A surface made of β-strands is a difficult thing to grip. Most of its backbone groups are already paired with one another, so a binder must fit against a shallow pattern of side chains, covering the greasy ones while finding partners for any polar groups it buries. This site on bacterial holo-[acyl-carrier-protein] synthase is largely such a surface, with serines and threonines set among hydrophobic residues.

Target sequence: MEITGLGSAIVECPRIGKMIQQYGEIFLIRVYREKELVFCQRRTRALEFFSSFWAAKEAVLNCLGFSGPGVSRTQVEIIMDRQGRPLVQLHGSAKLAAKKLGIADFMISLASCRTHATATVISLPGKAVSSRNRD

The starting design is a 64-residue minibinder with two helices: SDEEIVEAATQKVLKLLRKMLEKKMDKFLAGAPEEEKKEVSDSIDKILEKAKKKLYKLFRKQLK

Backbone model:
């Protein structure tokens, strides 16, 4: 049984809503990638999805040990498959950090309600079954 | 048994995740109304149940 790390985040959905209302596109393009914007904006509960993706990005960054002004949330891309399962794709410095930490994959769980979004992240190692037998 | 091993591993990870989430809740919601704290606590329970299902599947697969 092997995992390489854990991450988590909680955010208030109205807080994300206020950021979008106050800063508009500037906030959106600094936090979300184009595909994420298209996905979230098409949802009936768009604010919950924006907030869930924000929480997921924060949780992944926490898992990688990233903090400070040089870290961009656009380096963490959240992809929802057709069954609604969240997946992670890393870019830039976040991708390099994951490689240095031996992280090959992530398991992400999202939950939300009208007022809050939460995310958990479990990072997984790259693993191949060894076939060496002589030892 | 294999099921006991998987269950134990799953619960260990869930305990760590719960501790992480509750620490963040205490920090962000210090002084918040008890109703708001209850809502966030319920959200923590919900997300940990989702994580449990994924962890259980992962660990069963690793045991095979």
């Amino acid at each position: 049984m092997e995992i390489t790390g854990l991450g988590s985040a909680i955010v208030e959905c109205p807080r994300i809503g206020k950021m979008i209302q106050q800063y508009g596109e500037i906030f959106l393009i600094r936090v979300y990638r184009e595909k994420e914007l298209v996905f979230c904006q098409r949802r009936t509960r768009a604010l919950e999805f924006f907030s869930s993706f924000w929480a997921a990005k924060e949780a992944v960054l926490n898992c990688l040990g990233f903090s400070g002004p040089g870290v961009s949330r656009t380096q963490v891309e959240i992809i929802m498959d057709r069954q609604g399962r969240p997946l992670v794709q890393l870019h830039g410095s976040a991708k390099l950090a994951a490689k240095k930490l031996g992280i090959a994959d992530f398991m992400i769980s999202l939950a939300s309600c009208r007022t809050h979004a939460t995310a958990t992240v479990i990072s997984l190692p790259g693993k191949a079954v060894s076939s060496r037998n002589r030892d | 048994s294999d099921e006991e091993i998987v269950e134990a591993a799953t619960q260990k990870v869930l305990k760590l995740l719960r501790k992480m989430l509750e620490k963040k809740m205490d920090k962000f919601l210090a002084g918040a109304p008890e109703e708001e704290k209850k809502e966030v606590s319920d959200s923590i329970d919900k997300i940990l149940e989702k994580a449990k299902k994924k962890l259980y599947k992962l660990f069963r697969k690793q045991l095979k």

The first helix lies along the target's N-terminal stretch, from Met1 to Ile10, while the second mainly covers the strands between target Met107 and Ile122. All structures and binding outcomes here are computer predictions, not laboratory measurements. Each design is made from, and compared with, the best one so far, called the template.

## Design 1: Position 47

Changing binder isoleucine 47 to threonine makes predicted binding stronger. Ile47 rests on a patch that includes the hydroxyl-bearing target residues Ser109, Thr118 and Thr120. Thr47 covers less of it but forms a hydrogen bond to Thr118, and the backbone of binder Ala51 gains one to Ser109. Threonine probably suits this partly polar patch because it keeps a branched shape while adding a hydroxyl. This design becomes the template.

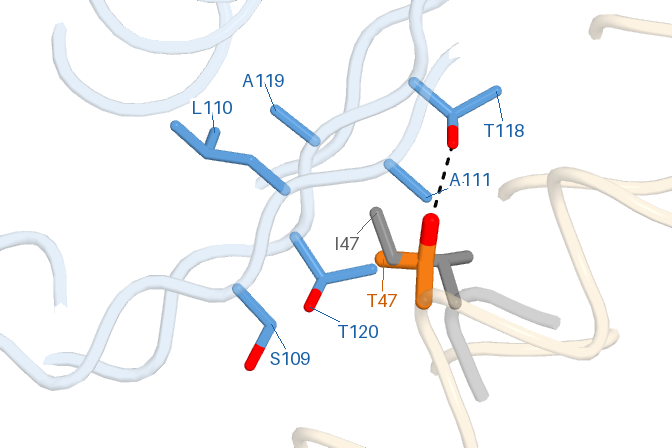
Isoleucine 47 to threonine beside target Ser109, Thr118 and Thr120, with the old side chain in gray, the new one in orange and target residues in blue. Each close-up shows one of several predicted models, with close polar atoms joined by dashes; the text follows the consensus of the predictions, so the two can differ.

## Design 2: Position 54

Predicted binding is weaker with the substitution of lysine 54 to tyrosine. Lys54 hydrogen-bonds to the backbone of target Ile108, whereas Tyr54 lies against target Arg85. Binder Leu55 also loses contact with target Met107. The ring's new contact apparently cannot repay these losses, and the template keeps lysine.

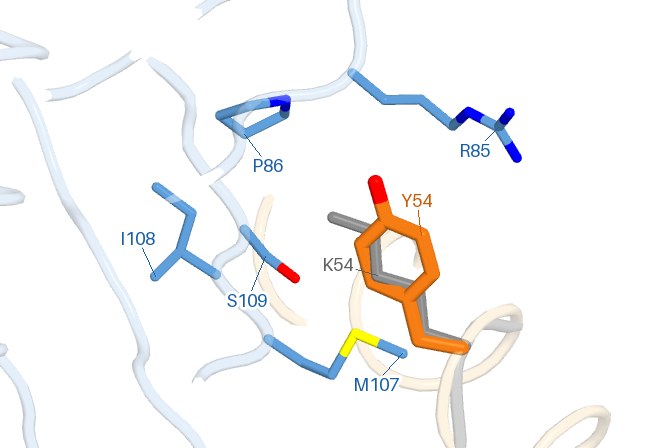
Lysine 54 to tyrosine, with target Arg85, Met107 and Ile108.

## Design 3: Positions 40, 46 and 54

This design combines valine 40 to isoleucine, lysine 46 to glycine and lysine 54 to valine, and its predicted binding is far weaker. In the template, these residues respectively touch target His116, graze Ala111 and bond to the Ile108 backbone. The variant cannot be placed reliably on the target and is dropped. Glycine may loosen the helix, and a valine side chain cannot donate lysine's hydrogen bond, but no single substitution can be blamed.

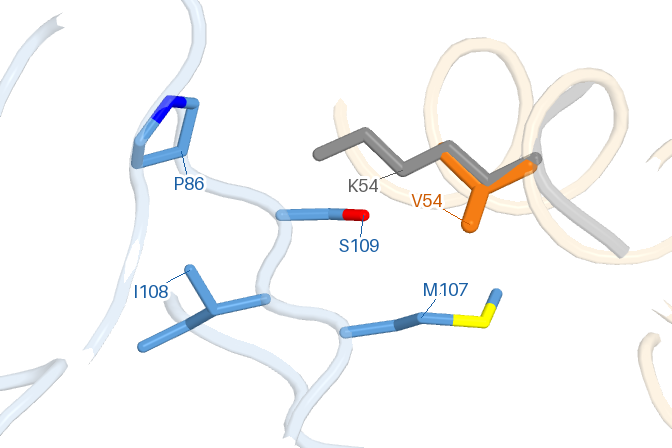
Lysine 54 to valine, overlaid on the template's pose near target Met107 and Ile108.

## Design 4: Position 29

Leucine 29 to proline gives much weaker predicted binding and is not kept. Leu29 only brushes target His116, yet the variant has no dependable bound structure. The likely cause lies within the binder: proline lacks the amide hydrogen that a helix needs and may distort the first helix.

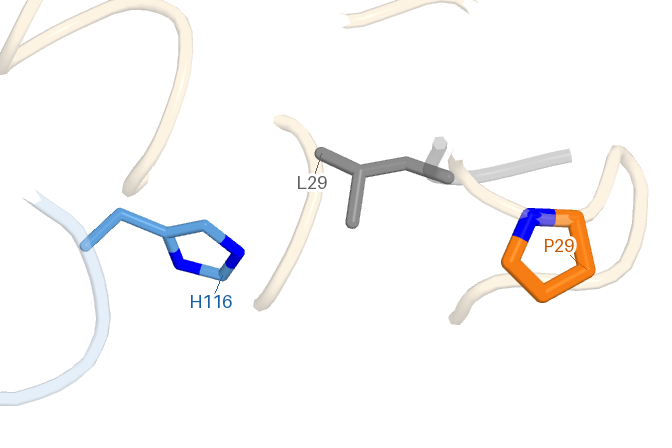
Leucine 29 to proline, laid onto the template's pose beside target His116.

## Design 5: Position 55

With leucine 55 changed to methionine, predicted binding is weaker. Both side chains sit against target Met107 and Ile122, so the contacts do not explain the difference. Leucine stays.

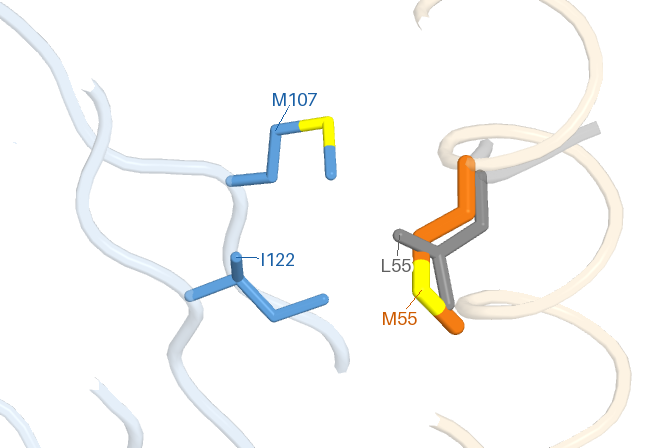
Leucine 55 to methionine, with target Met107 and Ile122.

## Design 6: Position 59

Phenylalanine 59 to tyrosine leaves predicted binding about the same. Either ring rests on target Met1, and the added hydroxyl shows no new partner. The template is unchanged.

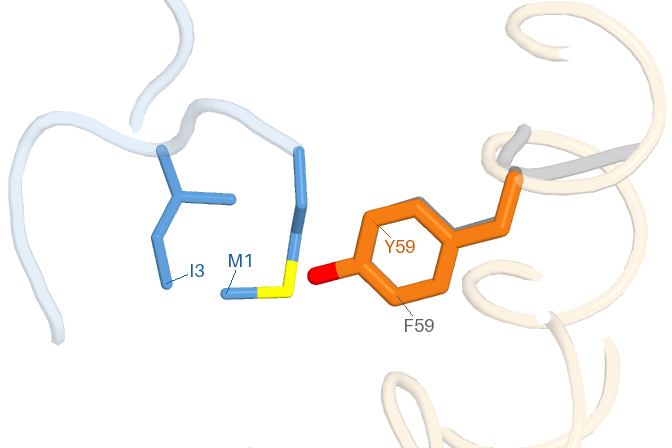
Phenylalanine 59 to tyrosine, near target Met1 and Ile3.

## Design 7: Position 59 again

Changing phenylalanine 59 to leucine weakens predicted binding. Leu59 no longer holds steadily against target Met1, and although binder Lys57 is no longer close to the like-charged target Arg85, that relief does not compensate. Together with the tyrosine result, this suggests that an aromatic ring supplies the reach needed here. Phe59 is retained.

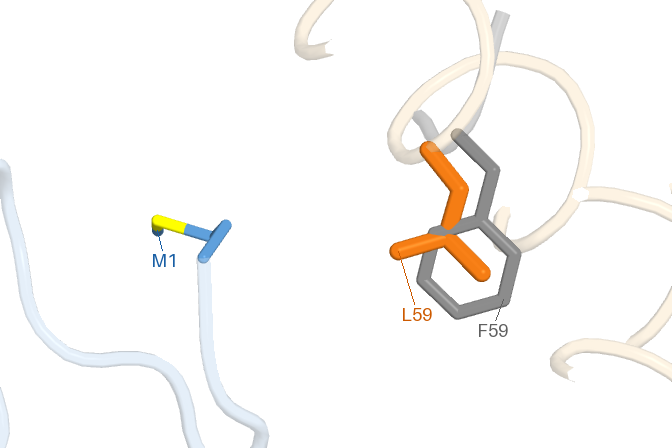
Phenylalanine 59 to leucine, beside target Met1.

## Design 8: Position 40

Predicted binding is far weaker after the substitution of valine 40 to asparagine. Val40 lies against target His116, while the variant finds no convincing placement. Asparagine is polar and a poor helix former, so it may disturb both that contact and the helix beneath it. The template keeps valine.

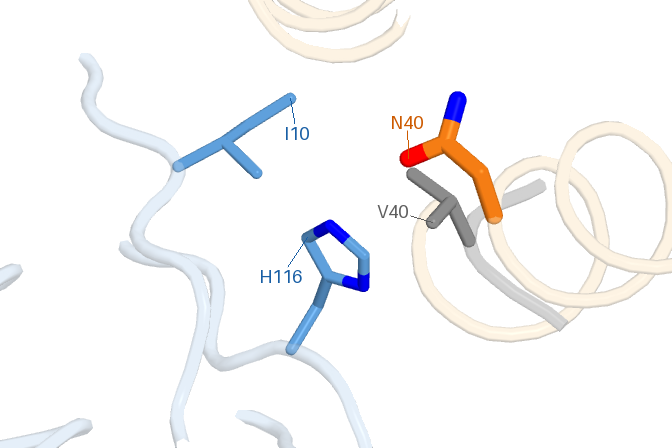
Valine 40 to asparagine, superimposed on the template's pose near target Ile10 and His116.

## Design 9: Position 43

Serine 43 to leucine makes predicted binding far stronger. Ser43 hydrogen-bonds to target Thr118. Leu43 gives up that bonding and spreads across target Ala111, Ser112, His116, Ala117 and Thr118. These mostly small residues seem to leave a hollow that serine cannot fill, and burying a leucine there is probably worth more than the polar interaction it replaces. This design is the new template.

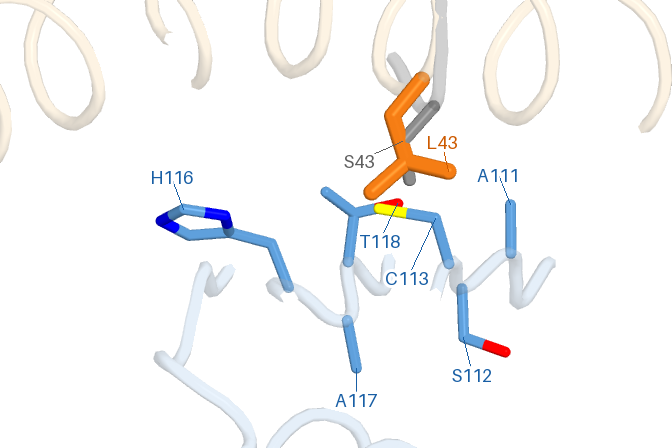
Serine 43 to leucine, among target Ala111, Ser112, His116, Ala117 and Thr118.

## Design 10: Positions 13, 39 and 43

Together, valine 13 to tyrosine, glutamate 39 to arginine and leucine 43 to phenylalanine yield much weaker predicted binding. In the template, Val13 meets target Ile3, Glu39 skims target Thr115, and Leu43 covers the patch around target Ala111. No trustworthy complex emerges for the variant, which is set aside. The rings may crowd the interface, but their effects cannot be separated from each other or from the charge reversal.

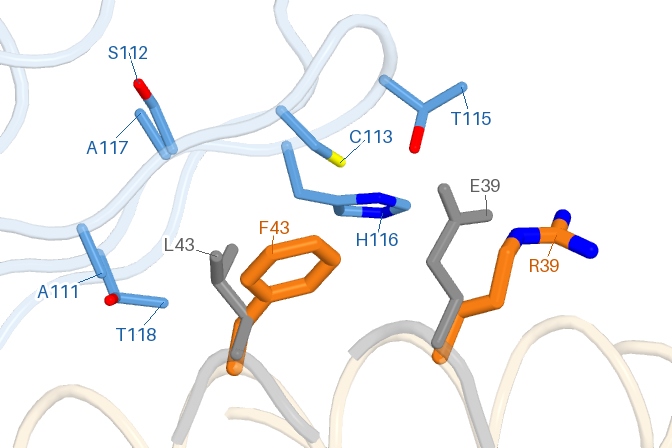
Leucine 43 to phenylalanine and glutamate 39 to arginine, with target Ala111, Thr115, His116 and Thr118.

## Design 11: Position 47 again

Predicted binding weakens when threonine 47 is changed to serine. Thr47 presses on target Ser109 and Thr120 and bonds to Thr118, whereas Ser47 makes only glancing contacts and lacks the bond. A hydroxyl alone thus seems insufficient: threonine's methyl group probably both fills space and orients the hydroxyl. Threonine remains.

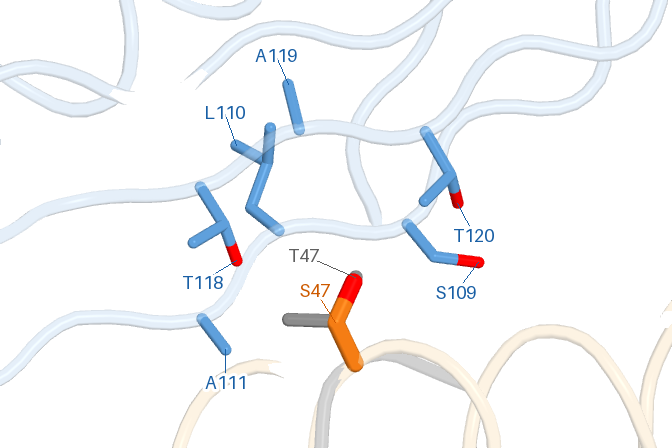
Threonine 47 to serine, over target Ser109, Ala111, Thr118 and Thr120.

## Design 12: Position 39

Glutamate 39 to phenylalanine results in weaker predicted binding. Glu39 has only a marginal contact with target Thr115, and Phe39 has no lasting contact at all. The substitution presumably leaves a hydrophobic ring in water, where a charge is more comfortable, and it is not carried forward.

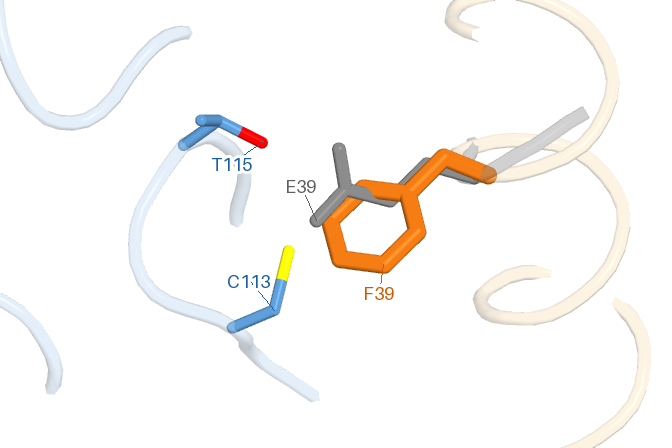
Glutamate 39 to phenylalanine, near target Cys113 and Thr115.

## Design 13: Position 54 again

On the template that now carries Leu43, lysine 54 to tyrosine again makes predicted binding weaker. Tyr54 preserves lysine's contact with target Met107 but not its hydrogen bond to the Ile108 backbone. Both Tyr54 designs lack this bond, which points to it as the reason lysine is favored. Lys54 stays.

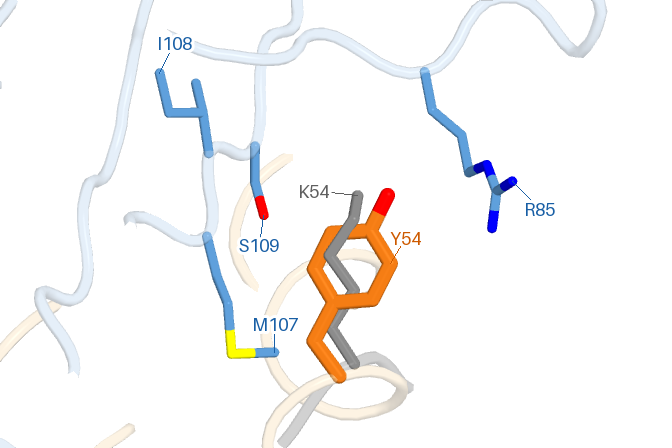
Lysine 54 to tyrosine, beside target Arg85, Met107, Ile108 and Ser109.

## Design 14: Positions 40, 43 and 51

Valine 40 to methionine, leucine 43 to valine and alanine 51 to leucine are made together, and predicted binding is far weaker. All still touch the target: Met40 reaches Ile10, His116 and Thr118, Val43 stays near Ala111 but loses His116 and Ala117, and Leu51 meets Met107 and Ser109. The backbone hydrogen bond to target Ser109 passes from binder position 51 to Thr47, and binder Met20 loses target Ser8. These shifts hint that the helices sit differently, though the responsible substitution is unknown. New contacts need not mean a better fit, and the template stands.

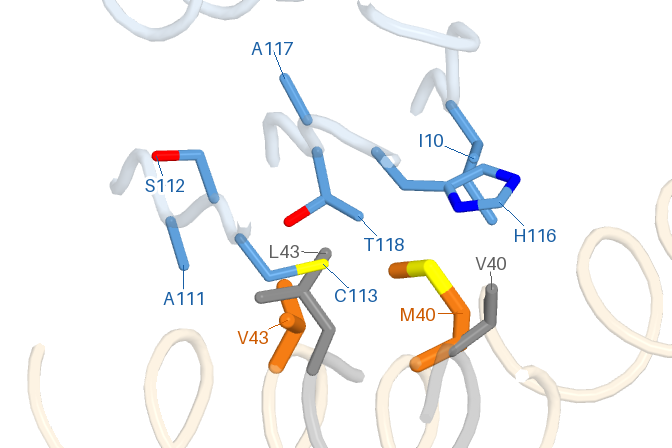
Leucine 43 to valine and valine 40 to methionine, with target Ile10, Ala111, His116 and Thr118.

## Design 15: Position 20

Predicted binding is essentially unchanged by methionine 20 to glutamine. Met20 lies along target Leu6, Gly7 and Ser8, while Gln20 hydrogen-bonds to Ser8 instead. Binder Lys24 and Phe28 both lose target Ile10, and Phe28 picks up target Glu12. Gains and losses appear to cancel, and methionine is retained.

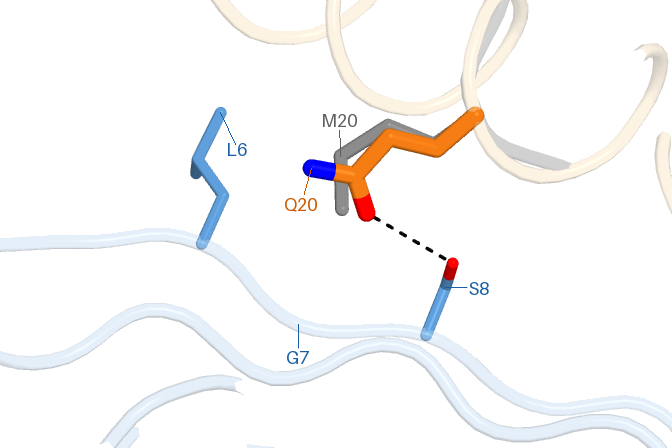
Methionine 20 to glutamine, along target Leu6, Gly7 and Ser8.

## Design 16: Position 58

Changing leucine 58 to tyrosine strengthens predicted binding. Leu58 touches target Met107. Tyr58 keeps that contact, extends to target Leu124 and hydrogen-bonds to the backbone of target Glu2. The longer side chain probably helps by covering surface beyond leucine's reach. Tyr58 enters the template.

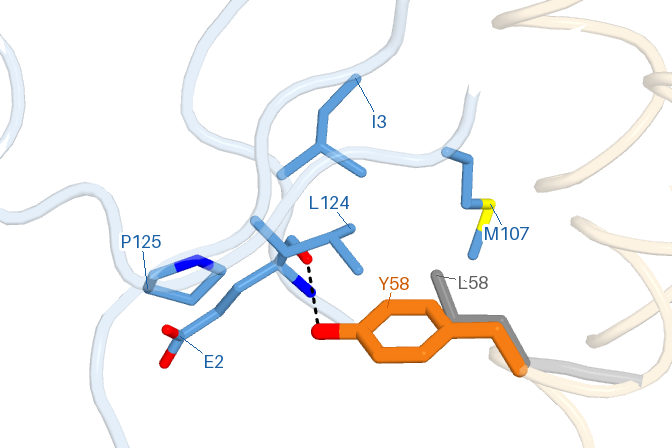
Leucine 58 to tyrosine, with target Glu2, Met107 and Leu124.

## Design 17: Positions 28, 46 and 64

The combination of phenylalanine 28 to leucine, lysine 46 to glutamate and lysine 64 to glutamine gives stronger predicted binding. Leu28 keeps the contact with target Ile10 and adds Glu12. Glu46 rests on target Ala111 as lysine did, and neither residue at position 64 engages the target steadily. A better fit at position 28 or the binder's more negative charge could contribute, but neither is isolated. All three substitutions are carried forward.

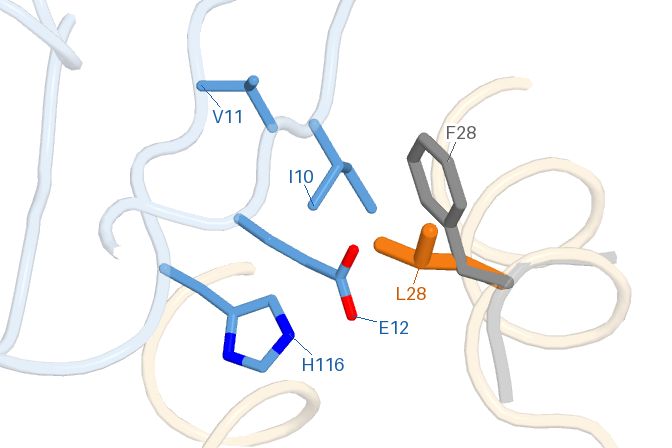
Phenylalanine 28 to leucine, near target Ile10, Glu12 and His116.

## Design 18: Position 5

Isoleucine 5 to methionine makes no appreciable difference to predicted binding. Binder Met5 settles against target Met1, which Ile5 only grazes, but extra contact with a possibly mobile chain end seems to be worth little. The template keeps isoleucine.

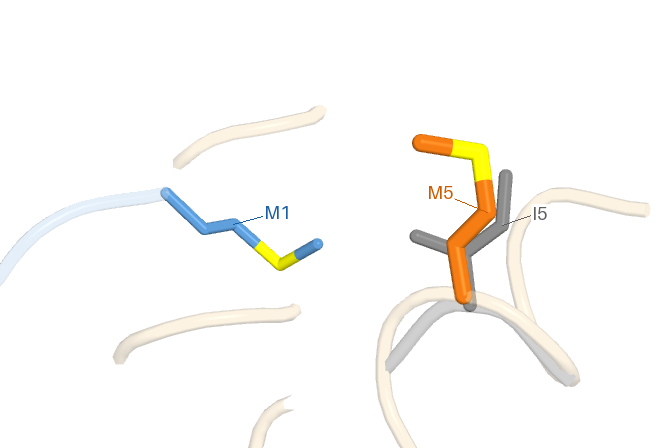
Isoleucine 5 to methionine, beside target Met1.

## Design 19: Position 55 again

With leucine 55 changed to valine, predicted binding holds roughly level. Val55 scarcely reaches target Met107 and Ile122, against which Leu55 rests. Since methionine keeps those contacts yet fares worse, contact alone does not account for the preferences here. Leu55 remains.

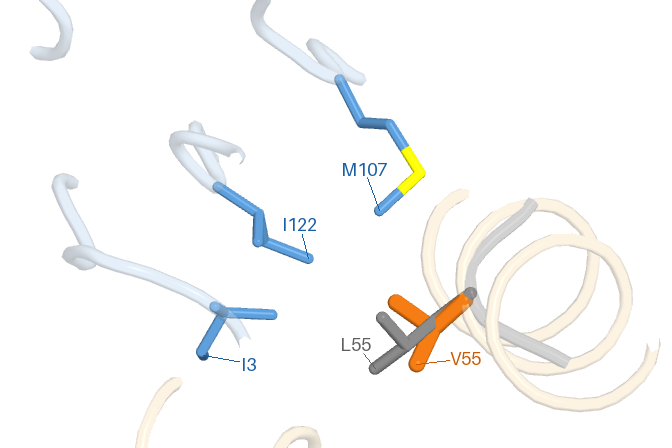
Leucine 55 to valine, with target Ile3, Met107 and Ile122.

## What the target wants

The best of the series is design 17, with far stronger predicted binding than the start. It carries Leu28, Leu43, Glu46, Thr47, Tyr58 and Gln64.

Final sequence: SDEEIVEAATQKVLKLLRKMLEKKMDKLLAGAPEEEKKEVSDLIDETLEKAKKKLYKYFRKQLQ

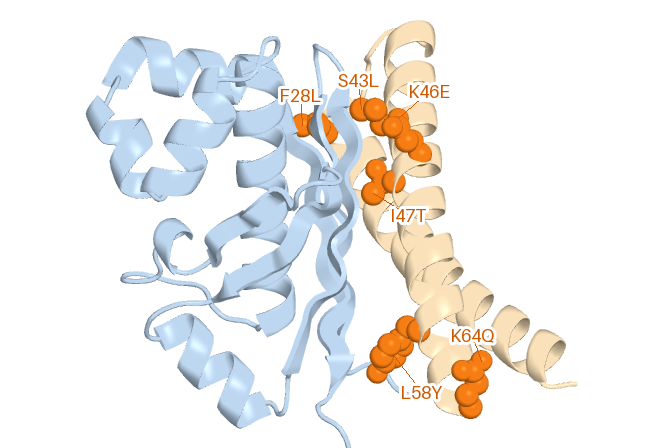
The final complex, with the target in pale blue, the binder in pale orange and the side chains that differ from the start as orange spheres.

The predictions favor a binder whose second helix matches the target's strands residue by residue. Position 43 does best with leucine, spread over the patch around target Ala111 and His116, and position 47 with threonine, which combines packing with a hydrogen bond to target Thr118. Val40 covers target His116, while Lys50 and Lys54 bond to the target backbone at Leu110 and Ile108. Aromatic rings are favored near the helix end: phenylalanine or tyrosine at 59 against target Met1, and tyrosine at 58 across target Met107 and Leu124. That packing persists in the final complex, although the bond from Tyr58 to target Glu2 does not.

On the first helix, Val13, Leu16, Leu17, Met20, Leu21 and Leu28 form a hydrophobic face along the target's N-terminal stretch, with glutamine tolerated at 20. The predictions argue against proline at 29, asparagine at 40, phenylalanine at 39, tyrosine at 54 and methionine at 55, and against shrinking Thr47 or Phe59. They reward side chains that match the local shape and polarity more than those that merely add contact.